# Mutating a minibinder against UPF0102 protein JGU72_01285

The target is the bacterial UPF0102 protein JGU72_01285.

Target sequence: MGNKLALGAYGEGLAAEFLTAAGMTITHRNWRCRYGELDIVGQIGDEIVFVEVKTRTGRGFGIPAEAVTLDKQGRIRRLALLWLAERAGTYAPIRFDVVSVLIEFGREPVIEHLPGVF

Starting minibinder: MKPPSKEELLSYIDQKIPELVSFNPSDSEIIFIVKTLIDNLNPDPEMKKALYKRLEEFIKKRQ

A model of the two together, with the target as the first chain:
């Protein structure tokens, strides 16, 4: 339990550093409301980007280790729209990204950024 | 902080709806967001019920 929370927080930190280096101005991390949370919210150019961070410790079998289920996509989108609605005059285009962070003992972390995946 | 008047709630919603629609939301997304915005403004129960009903009527007209 505690190790999994610490690993997730570490992975989110790595994702945030990666995204900042790639030109994102991060406005929020772990934005919460009573309906859930958004991992990272930021801006690249004129786009507002909502990023889901997936931290894992094994490469696993199968392509969609970075996949976000349709239910989760719907929940993230609703939270993003709420985030936008609570702010004045936001008409900027929005984008939903995934950042996959693979952390393996004795290896450098592997970060994969999947822009615009939903 | 005092509760908003009916006119203030309507004006707030009228300003927010075009912003929300610009993202091409589903009806269920509109309902979720607008109800949440109304709740956050903490209207009295009678006004809340009337605004929810008006939202439902707006959604019906979209169909």
């Amino acid at each position: 339990m505690g190790n999994k929370l610490a690993l997730g927080a570490y992975g989110e930190g790595l994702a945030a550093e990666f995204l900042t280096a790639a030109g994102m101005t991060i406005t929020h991390r772990n934005w919460r409301c009573r309906y859930g949370e958004l991992d990272i919210v930021g801006q690249i150019g004129d786009e507002i980007v909502f990023v889901e961070v997936k931290t894992r410790t094994g490469r696993g079998f199968g392509i969609p280790a970075e996949a976000v289920t349709l239910d989760k996509q719907g929940r993230i989108r609703r939270l993003a729209l709420l985030w936008l609605a609570e702010r004045a005059g936001t008409y900027a285009p929005i984008r939903f990204d995934v950042v996959s962070v693979l952390i393996e003992f004795g290896r450098e972390p592997v970060i994969e950024h999947l822009p615009g995946v939903f | 902080m005092k509760p908003p008047s009916k006119e203030e709630l309507l004006s707030y919603i009228d300003q927010k709806i075009p912003e929300l629609v610009s993202f091409n939301p589903s009806d269920s997304e509109i309902i979720f967001i607008v109800k949440t915005l109304i709740d956050n403004l903490n209207p009295d129960p009678e006004m809340k019920k009337a605004l929810y009903k008006r939202l439902e009527e707006f959604i019906k007209k979209r169909q």

Every structure and every outcome below is a computed prediction; nothing here has been measured in a laboratory.

## 1. Glu29, helix 2

Q: Glu29 of the binder forms a salt bridge with the target's Arg77 and also rests against Leu81. What happens with p.Glu29Arg, which reverses the charge?

A: The variant scores far below the parent, the best design so far, which stays in place. The model no longer places Arg29 with any confidence, so the salt bridge has no replacement. A likely reason is repulsion between like charges, since the new arginine would face Arg77.

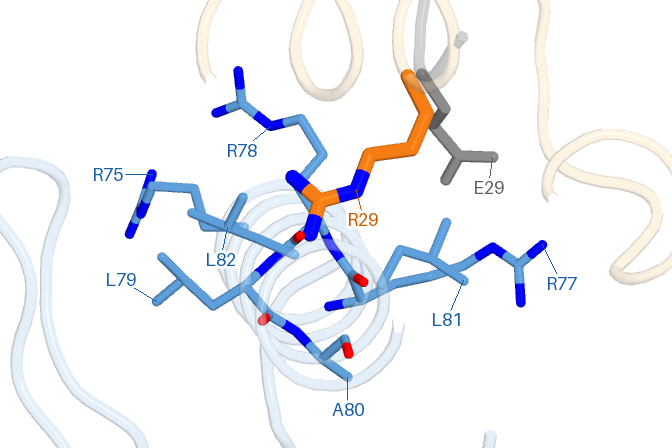
Close-up of p.Glu29Arg laid onto the earlier design's pose, near target residues Arg77, Arg78 and Leu81; old side chain gray, new one orange, target blue. The close-ups each come from a single predicted structure, whose polar contacts are dashed; some don't hold up in repeat predictions, and the text doesn't count them.

## 2. Glu19, helix 1

Q: The side chain of Glu19 hydrogen-bonds to the backbone of the target's Gly89 and touches Tyr91. What does p.Glu19Phe do?

A: This one scores above the parent, and Phe19 is carried forward. The hydrogen bond goes, but the ring now lies against Leu84, Ala85, Gly89, Thr90 and Tyr91 of the target. The broad, largely nonpolar contact probably outweighs the lost polar one.

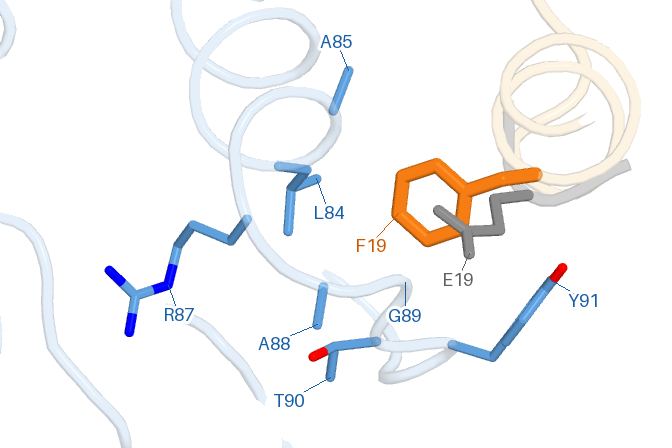
Close-up of p.Glu19Phe with target residues Leu84, Ala85, Gly89, Thr90 and Tyr91.

## 3. Phe23, helix 1

Q: Phe23 sits among the target's Leu81, Leu84 and Ile94, while its backbone hydrogen-bonds to Arg77. Can a polar side chain serve here, as in p.Phe23Gln?

A: Far below the parent is where this variant scores, so Phe23 stays. The backbone hydrogen bond survives, as do contacts with Leu81 and Ile94, but Leu84 is lost. Elsewhere, the binder's Asn40 loses its hydrogen bond to the target's Glu86. Glutamine's polar end is probably a poor match for such a greasy setting.

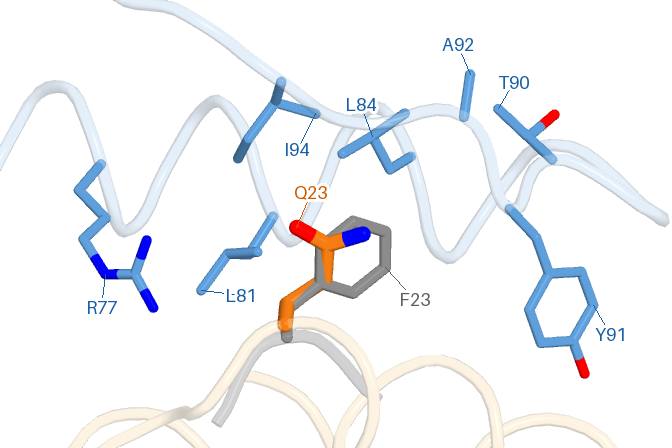
Close-up of p.Phe23Gln with target residues Arg77, Leu81, Leu84 and Ile94.

## 4. Lys16 and Leu37, helices 1 and 2

Q: Lys16 reaches the backbone of the target's Ala85 and Arg87 with side-chain hydrogen bonds, and Leu37 lies against Leu82. What if the two swap character, in p.Lys16Ile + p.Leu37Lys?

A: The pair scores far below the parent and is dropped. Ile16 keeps only a nonpolar contact with Ala85, and Lys37 makes little more than glancing contact with Ala85 and Glu86. Phe19 gains Ala88, but the binder's Asp39 loses its salt bridge with Arg34, and Asn40 its hydrogen bond to Glu86. Isoleucine cannot hydrogen-bond through its side chain, which may contribute, though the pair doesn't show which mutation matters more.

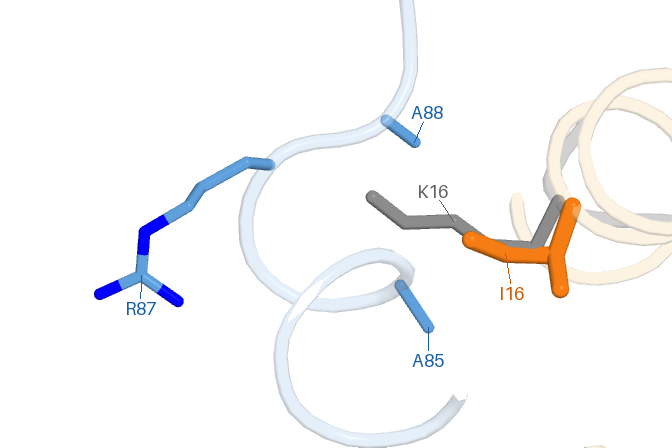
Close-up of p.Lys16Ile with target residues Ala85, Arg87 and Ala88.

## 5. Phe32 and Ile33, helix 2

Q: Phe32 contacts the target's Tyr35 and Arg78, while its neighbor Ile33 touches Leu81 and Leu82. How does p.Phe32Val + p.Ile33Asp fare?

A: It scores far below the parent, which is kept. Neither new side chain is placed with confidence. A charged aspartate beside two leucines is a plausible culprit, but the smaller Val32 arrives with it, so the blame can't be divided.

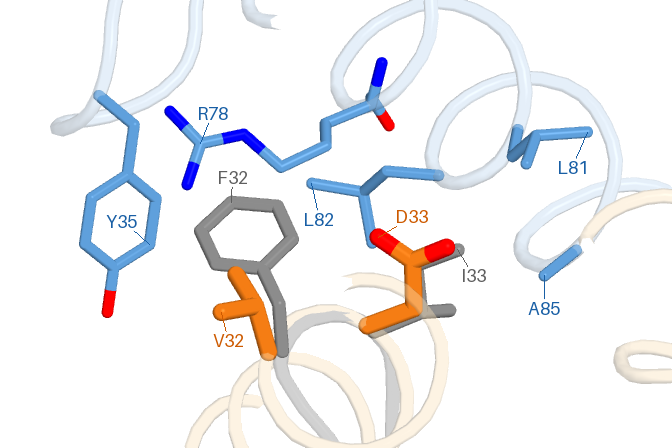
Close-up of p.Phe32Val + p.Ile33Asp laid onto the earlier design's pose, with target residues Tyr35, Arg78, Leu81 and Leu82.

## 6. Asn40, helix 2

Q: Asn40 hydrogen-bonds to the target's Arg34 and Glu86. Does p.Asn40Gln, with the same amide on a longer arm, change anything?

A: The variant scores level with the parent, so Asn40 remains. Gln40 keeps the bond to Glu86 and loses the one to Arg34. The retained amide may be why so little changes.

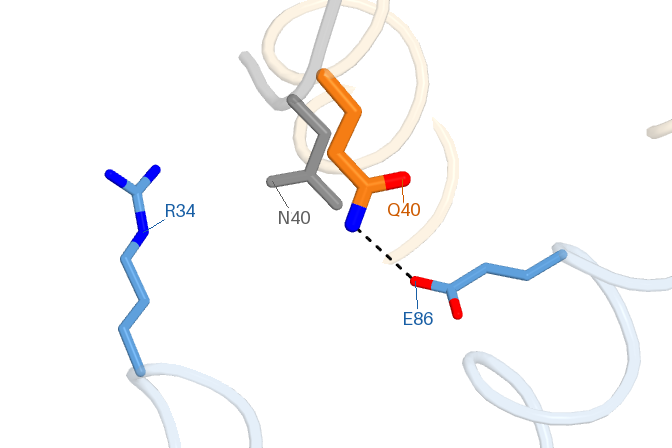
Close-up of p.Asn40Gln with target residues Arg34 and Glu86.

## 7. Glu29 and Asn40, helix 2

Q: What if Glu29 keeps its approximate shape but loses its charge, while Asn40 is shortened, in p.Glu29Gln + p.Asn40Ser?

A: Once more the score falls far below the parent, and neither mutation is kept. The model finds no reliable position for either side chain. Neutral glutamine cannot form the salt bridge to the target's Arg77, a likely handicap, but the serine's share is unknown.

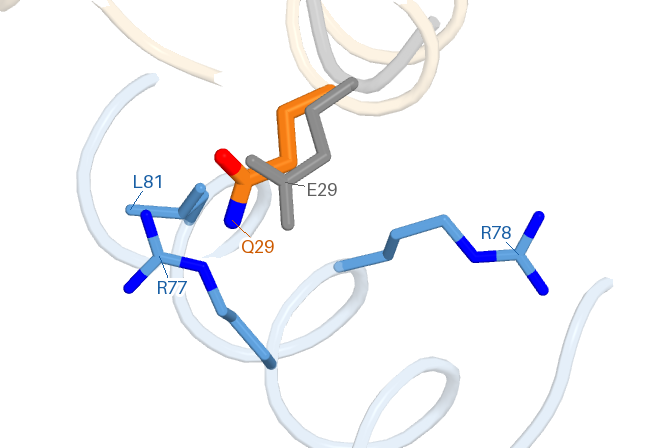
Close-up of p.Glu29Gln laid onto the earlier design's pose, with target residues Arg77, Arg78 and Leu81.

## 8. Phe19, helix 1

Q: Does position 19 need an aromatic ring, or will a flexible nonpolar chain do, as in p.Phe19Met?

A: Parent and variant score about the same, and Phe19 stays. Met19 still touches the target's Leu84, Ala85 and Tyr91 but gives up Gly89 and Thr90. Nonpolar character seems to matter more here than aromaticity.

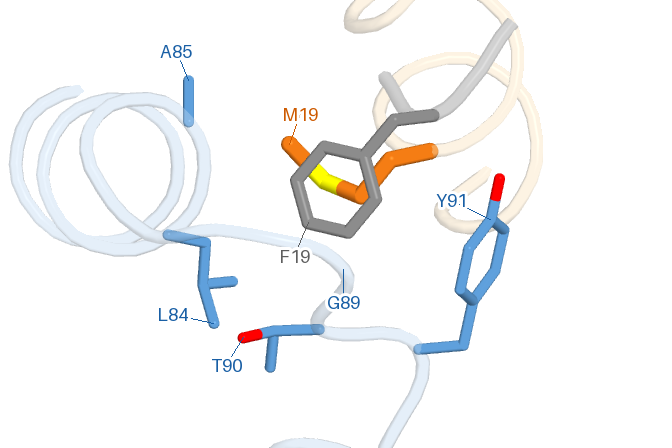
Close-up of p.Phe19Met with target residues Leu84, Ala85, Gly89, Thr90 and Tyr91.

## 9. Ile33, helix 2

Q: Ile33 lies against the target's Leu81 and Leu82. Is the longer, unbranched side chain of p.Ile33Met a fair substitute?

A: No: it scores far below the parent, so Ile33 holds its place. Met33 has no dependable placement in the model. As methionine is also nonpolar, its different shape is the likelier problem, though the lost pose leaves no contacts to confirm that.

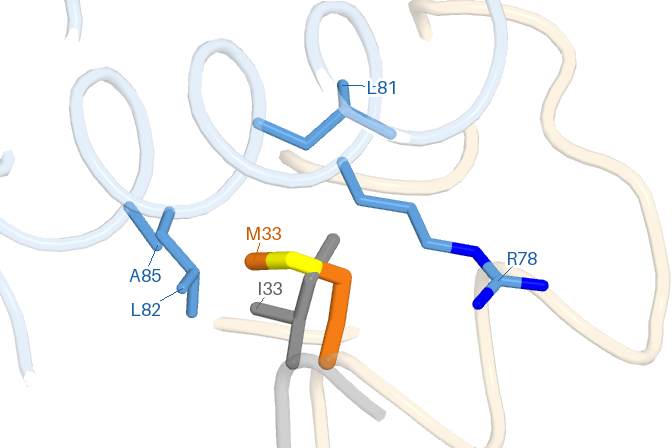
Close-up of p.Ile33Met with target residues Leu81, Leu82 and Ala85.

## 10. Lys16, helix 1

Q: Lys16 hydrogen-bonds to the backbone of the target's Ala85 and Arg87. Can p.Lys16Asn, polar but much shorter, take over?

A: The prediction puts this variant far below the parent, and Lys16 is retained. Where Asn16 would sit is left unsettled. Asparagine may simply be too short to reach what lysine reaches.

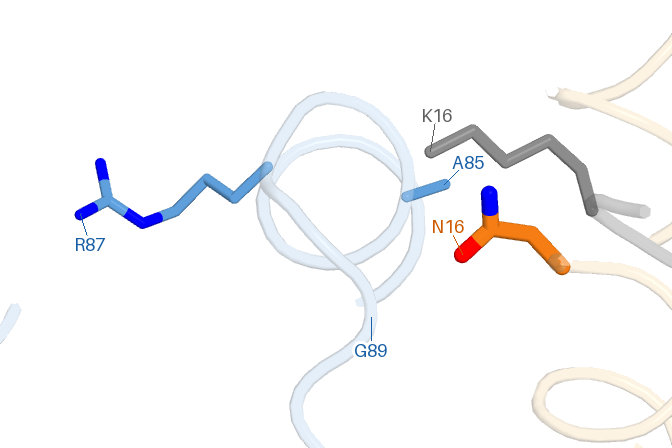
Close-up of p.Lys16Asn laid onto the earlier design's pose, with target residues Ala85 and Arg87.

## 11. Leu37, helix 2

Q: Leu37 rests on the target's Leu82. Would the much larger side chain of p.Leu37Trp do more?

A: It scores far below the parent and is not kept. Trp37 touches Ala85 instead of Leu82, Phe19 loses its own contact with Ala85, and Asn40 loses its hydrogen bond to Glu86. Tryptophan's bulk probably disturbs its surroundings.

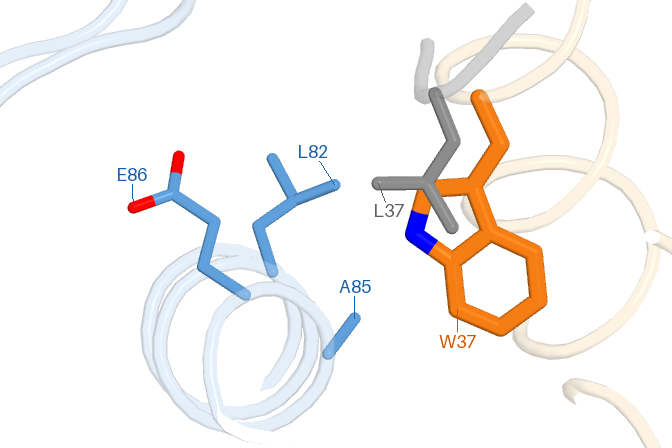
Close-up of p.Leu37Trp with target residues Leu82, Ala85 and Glu86.

## 12. Leu20 and Ile33, helices 1 and 2

Q: Leu20 only grazes the target's Leu81 and Ala85, whereas Ile33 sits firmly on Leu81 and Leu82. What does p.Leu20Tyr + p.Ile33Thr do?

A: Far below the parent again, so both original residues stay. Neither replacement is confidently placed. Both mutations add a hydroxyl group near nonpolar residues, which may hurt, but their effects can't be separated.

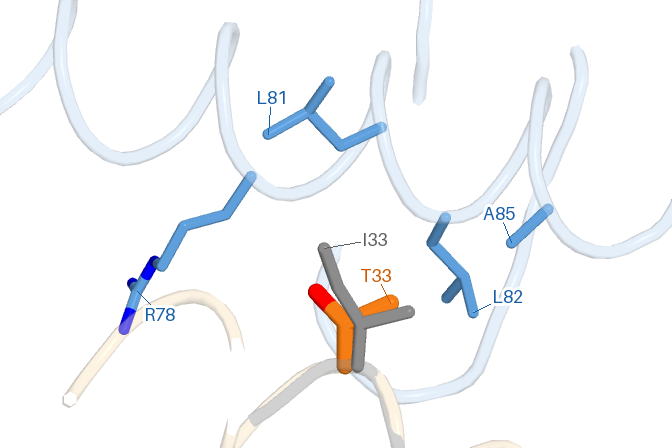
Close-up of p.Ile33Thr laid onto the earlier design's pose, with target residues Leu81, Leu82 and Ala85.

## 13. Ile33, helix 2

Q: What about an aromatic side chain against Leu81 and Leu82, with p.Ile33Phe?

A: The variant scores below the parent, though not drastically, and Ile33 stays. Phe33 touches Leu81 and Ala85 but not Leu82, and the whole pose shifts. Tyr12 and Lys16 gain hydrogen bonds to the backbone of Ala85 and Leu84, and Pro18 meets Tyr91. In exchange, Phe19 loses Ala85, while Phe32 and Thr36 lose Tyr35. The larger ring probably forces this rearrangement.

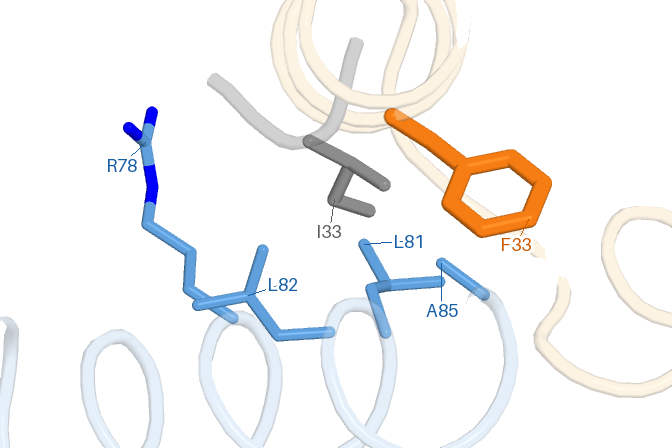
Close-up of p.Ile33Phe with target residues Leu81, Leu82 and Ala85.

## 14. Phe23 and Phe32, helices 1 and 2

Q: Phe23 lies among the target's Leu81, Leu84 and Ile94, and Phe32 against Tyr35 and Arg78. Can both rings take a hydroxyl group, in p.Phe23Tyr + p.Phe32Tyr?

A: The double variant scores far below the parent, and both phenylalanines remain. The model is unsure of both tyrosines. An added polar group may suit the nonpolar surroundings of position 23 poorly, but the pair hides each mutation's contribution.

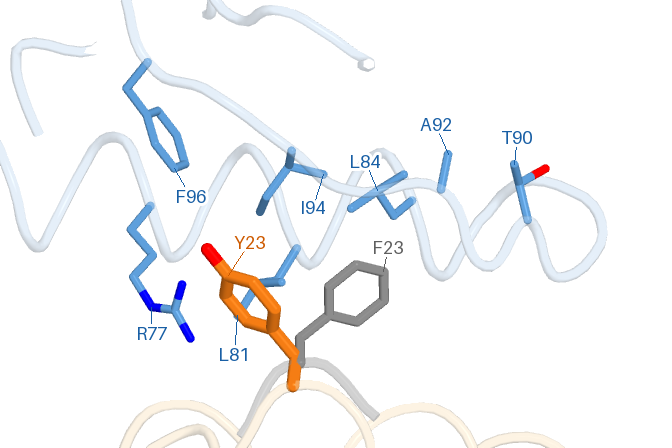
Close-up of p.Phe23Tyr laid onto the earlier design's pose, with target residues Arg77, Leu81, Leu84 and Ile94.

## 15. Ile33, helix 2

Q: How does a slightly smaller branched side chain, p.Ile33Val, behave at this position?

A: It scores above the parent, so Val33 joins Phe19 in the new parent. Val33 touches the same target residues as before, Leu81 and Leu82, so the contacts don't explain the gain. A slightly easier fit is one possibility.

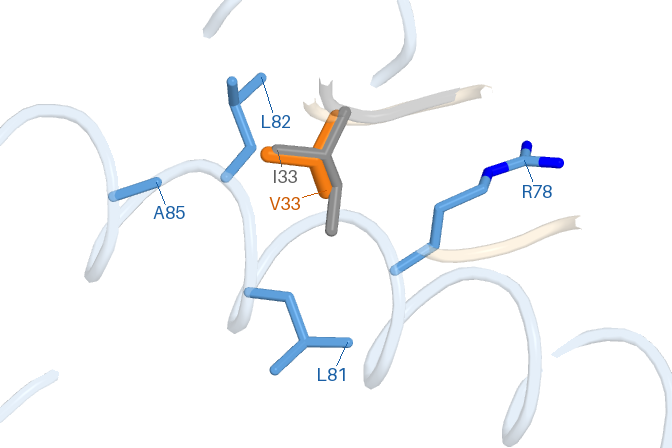
Close-up of p.Ile33Val with target residues Leu81, Leu82 and Ala85.

## 16. Pro18 and Ser22, helix 1

Q: Pro18 skims the target's Tyr91, and Ser22 rests on the same residue. What follows from p.Pro18Ala + p.Ser22Gln?

A: The pair scores above the parent, and both mutations are carried forward. Ala18 has no lasting target contact, while Gln22 stays on Tyr91. Around them, Leu20 gains Leu81 and Phe23 gains Tyr91, though Phe19 gives up Tyr91. Glutamine's extra length may help cover the tyrosine, but nothing here separates its effect from alanine's.

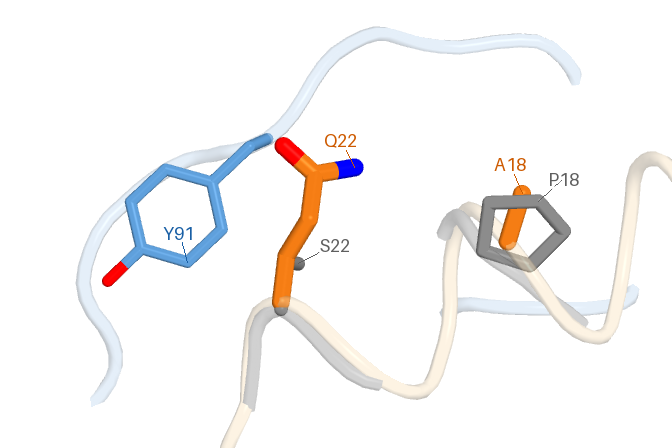
Close-up of p.Pro18Ala + p.Ser22Gln with target residue Tyr91.

## 17. Phe32 and Asn40, helix 2

Q: Phe32 now touches the target's Tyr35, Arg78 and Leu82, and Asn40 hydrogen-bonds to Arg34 and Glu86. What does p.Phe32Tyr + p.Asn40Leu change?

A: It scores below the parent, and neither mutation is adopted. Tyr32 loses Leu82, and Leu40 merely brushes Glu86. Asp39 also loses its salt bridge with Arg34, and Phe19 its contact with Thr90. Leucine's side chain cannot hydrogen-bond, a probable part of the cost, but the tyrosine may share it.

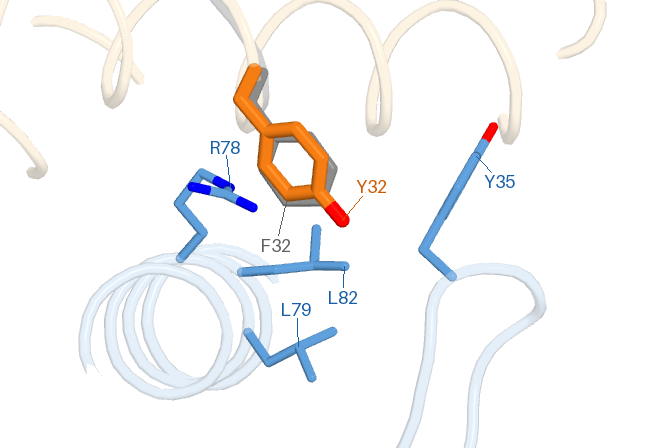
Close-up of p.Phe32Tyr with target residues Tyr35, Arg78 and Leu82.

## 18. Asn40, helix 2

Q: Does p.Asn40Gln behave differently now that the parent carries Ala18, Phe19, Gln22 and Val33?

A: Nothing much changes: the variant scores level with the parent, and Asn40 stays. As before, Gln40 keeps the hydrogen bond to the target's Glu86 and loses the one to Arg34. The shared amide again seems to be enough.

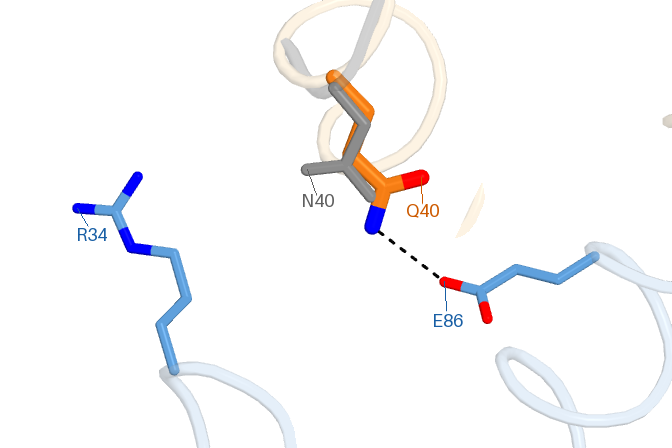
Close-up of p.Asn40Gln in the newer parent, with target residues Arg34 and Glu86.

## 19. Glu29, helix 2

Q: Glu29 still pairs with the target's Arg77 and touches Leu81. Could a large aromatic side chain, p.Glu29Tyr, make up for the charge?

A: This variant scores far below the parent, and Glu29 stays. Tyr29 does touch Arg77, Arg78 and Leu81, but the salt bridge is gone. Phe23's backbone loses its hydrogen bond to Arg77, and Asn40 its bond to Glu86. The extra contact apparently doesn't compensate for the missing negative charge.

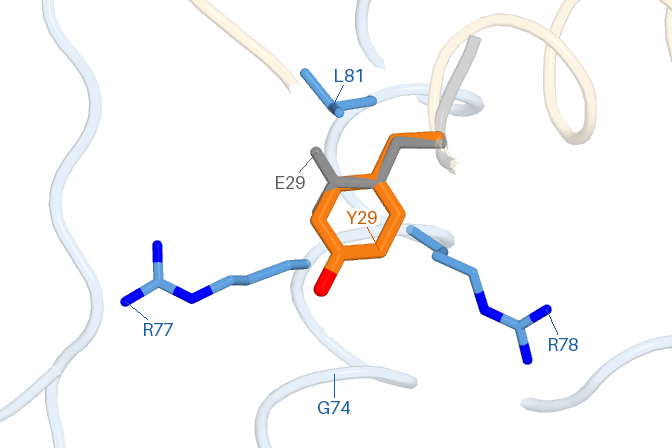
Close-up of p.Glu29Tyr with target residues Arg77, Arg78 and Leu81.

## The overall best design

The best design is the parent left standing, which carries p.Pro18Ala + p.Glu19Phe + p.Ser22Gln + p.Ile33Val. It scores far above the starting minibinder.

Final design: MKPPSKEELLSYIDQKIAFLVQFNPSDSEIIFVVKTLIDNLNPDPEMKKALYKRLEEFIKKRQ

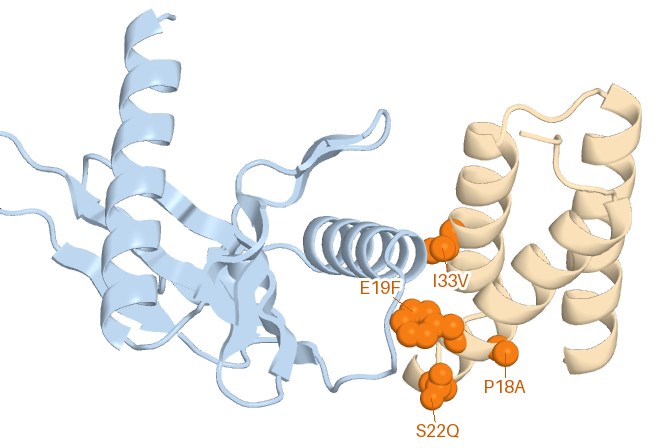
The whole final complex, target pale blue and binder pale orange, with the side chains that differ from the start as orange spheres.

## What this target wants from a binder

The predictions favor a nonpolar core flanked by a few well-placed polar groups. Position 29 needs a negative charge facing the target's Arg77: arginine and tyrosine each fail alone, and glutamine fails alongside a second mutation. Position 16 favors a long, hydrogen-bonding lysine near Ala85; asparagine falls far short, as does isoleucine in a pair.

Position 33, against Leu81 and Leu82, favors compact, branched, nonpolar valine over isoleucine. Methionine and phenylalanine score lower, and threonine and aspartate appear only in losing pairs. Position 23 favors phenylalanine over glutamine, with tyrosine doubtful because it was tested only in a pair. Phenylalanine is also the safest choice at 32, though its replacements were never tested alone. Leucine suits 37, where tryptophan is too much and lysine fails in a pair.

Position 19 prefers a sizeable nonpolar side chain, phenylalanine or methionine, near Leu84 and Ala85. Position 40 accepts either amide, asparagine or glutamine, near Glu86. Alanine at 18 and glutamine at 22 are favored together, with their separate worth unknown.

What to avoid, by these predictions, is losing the acid opposite Arg77, putting polar groups among the leucines, and forcing bulk into positions 33 and 37.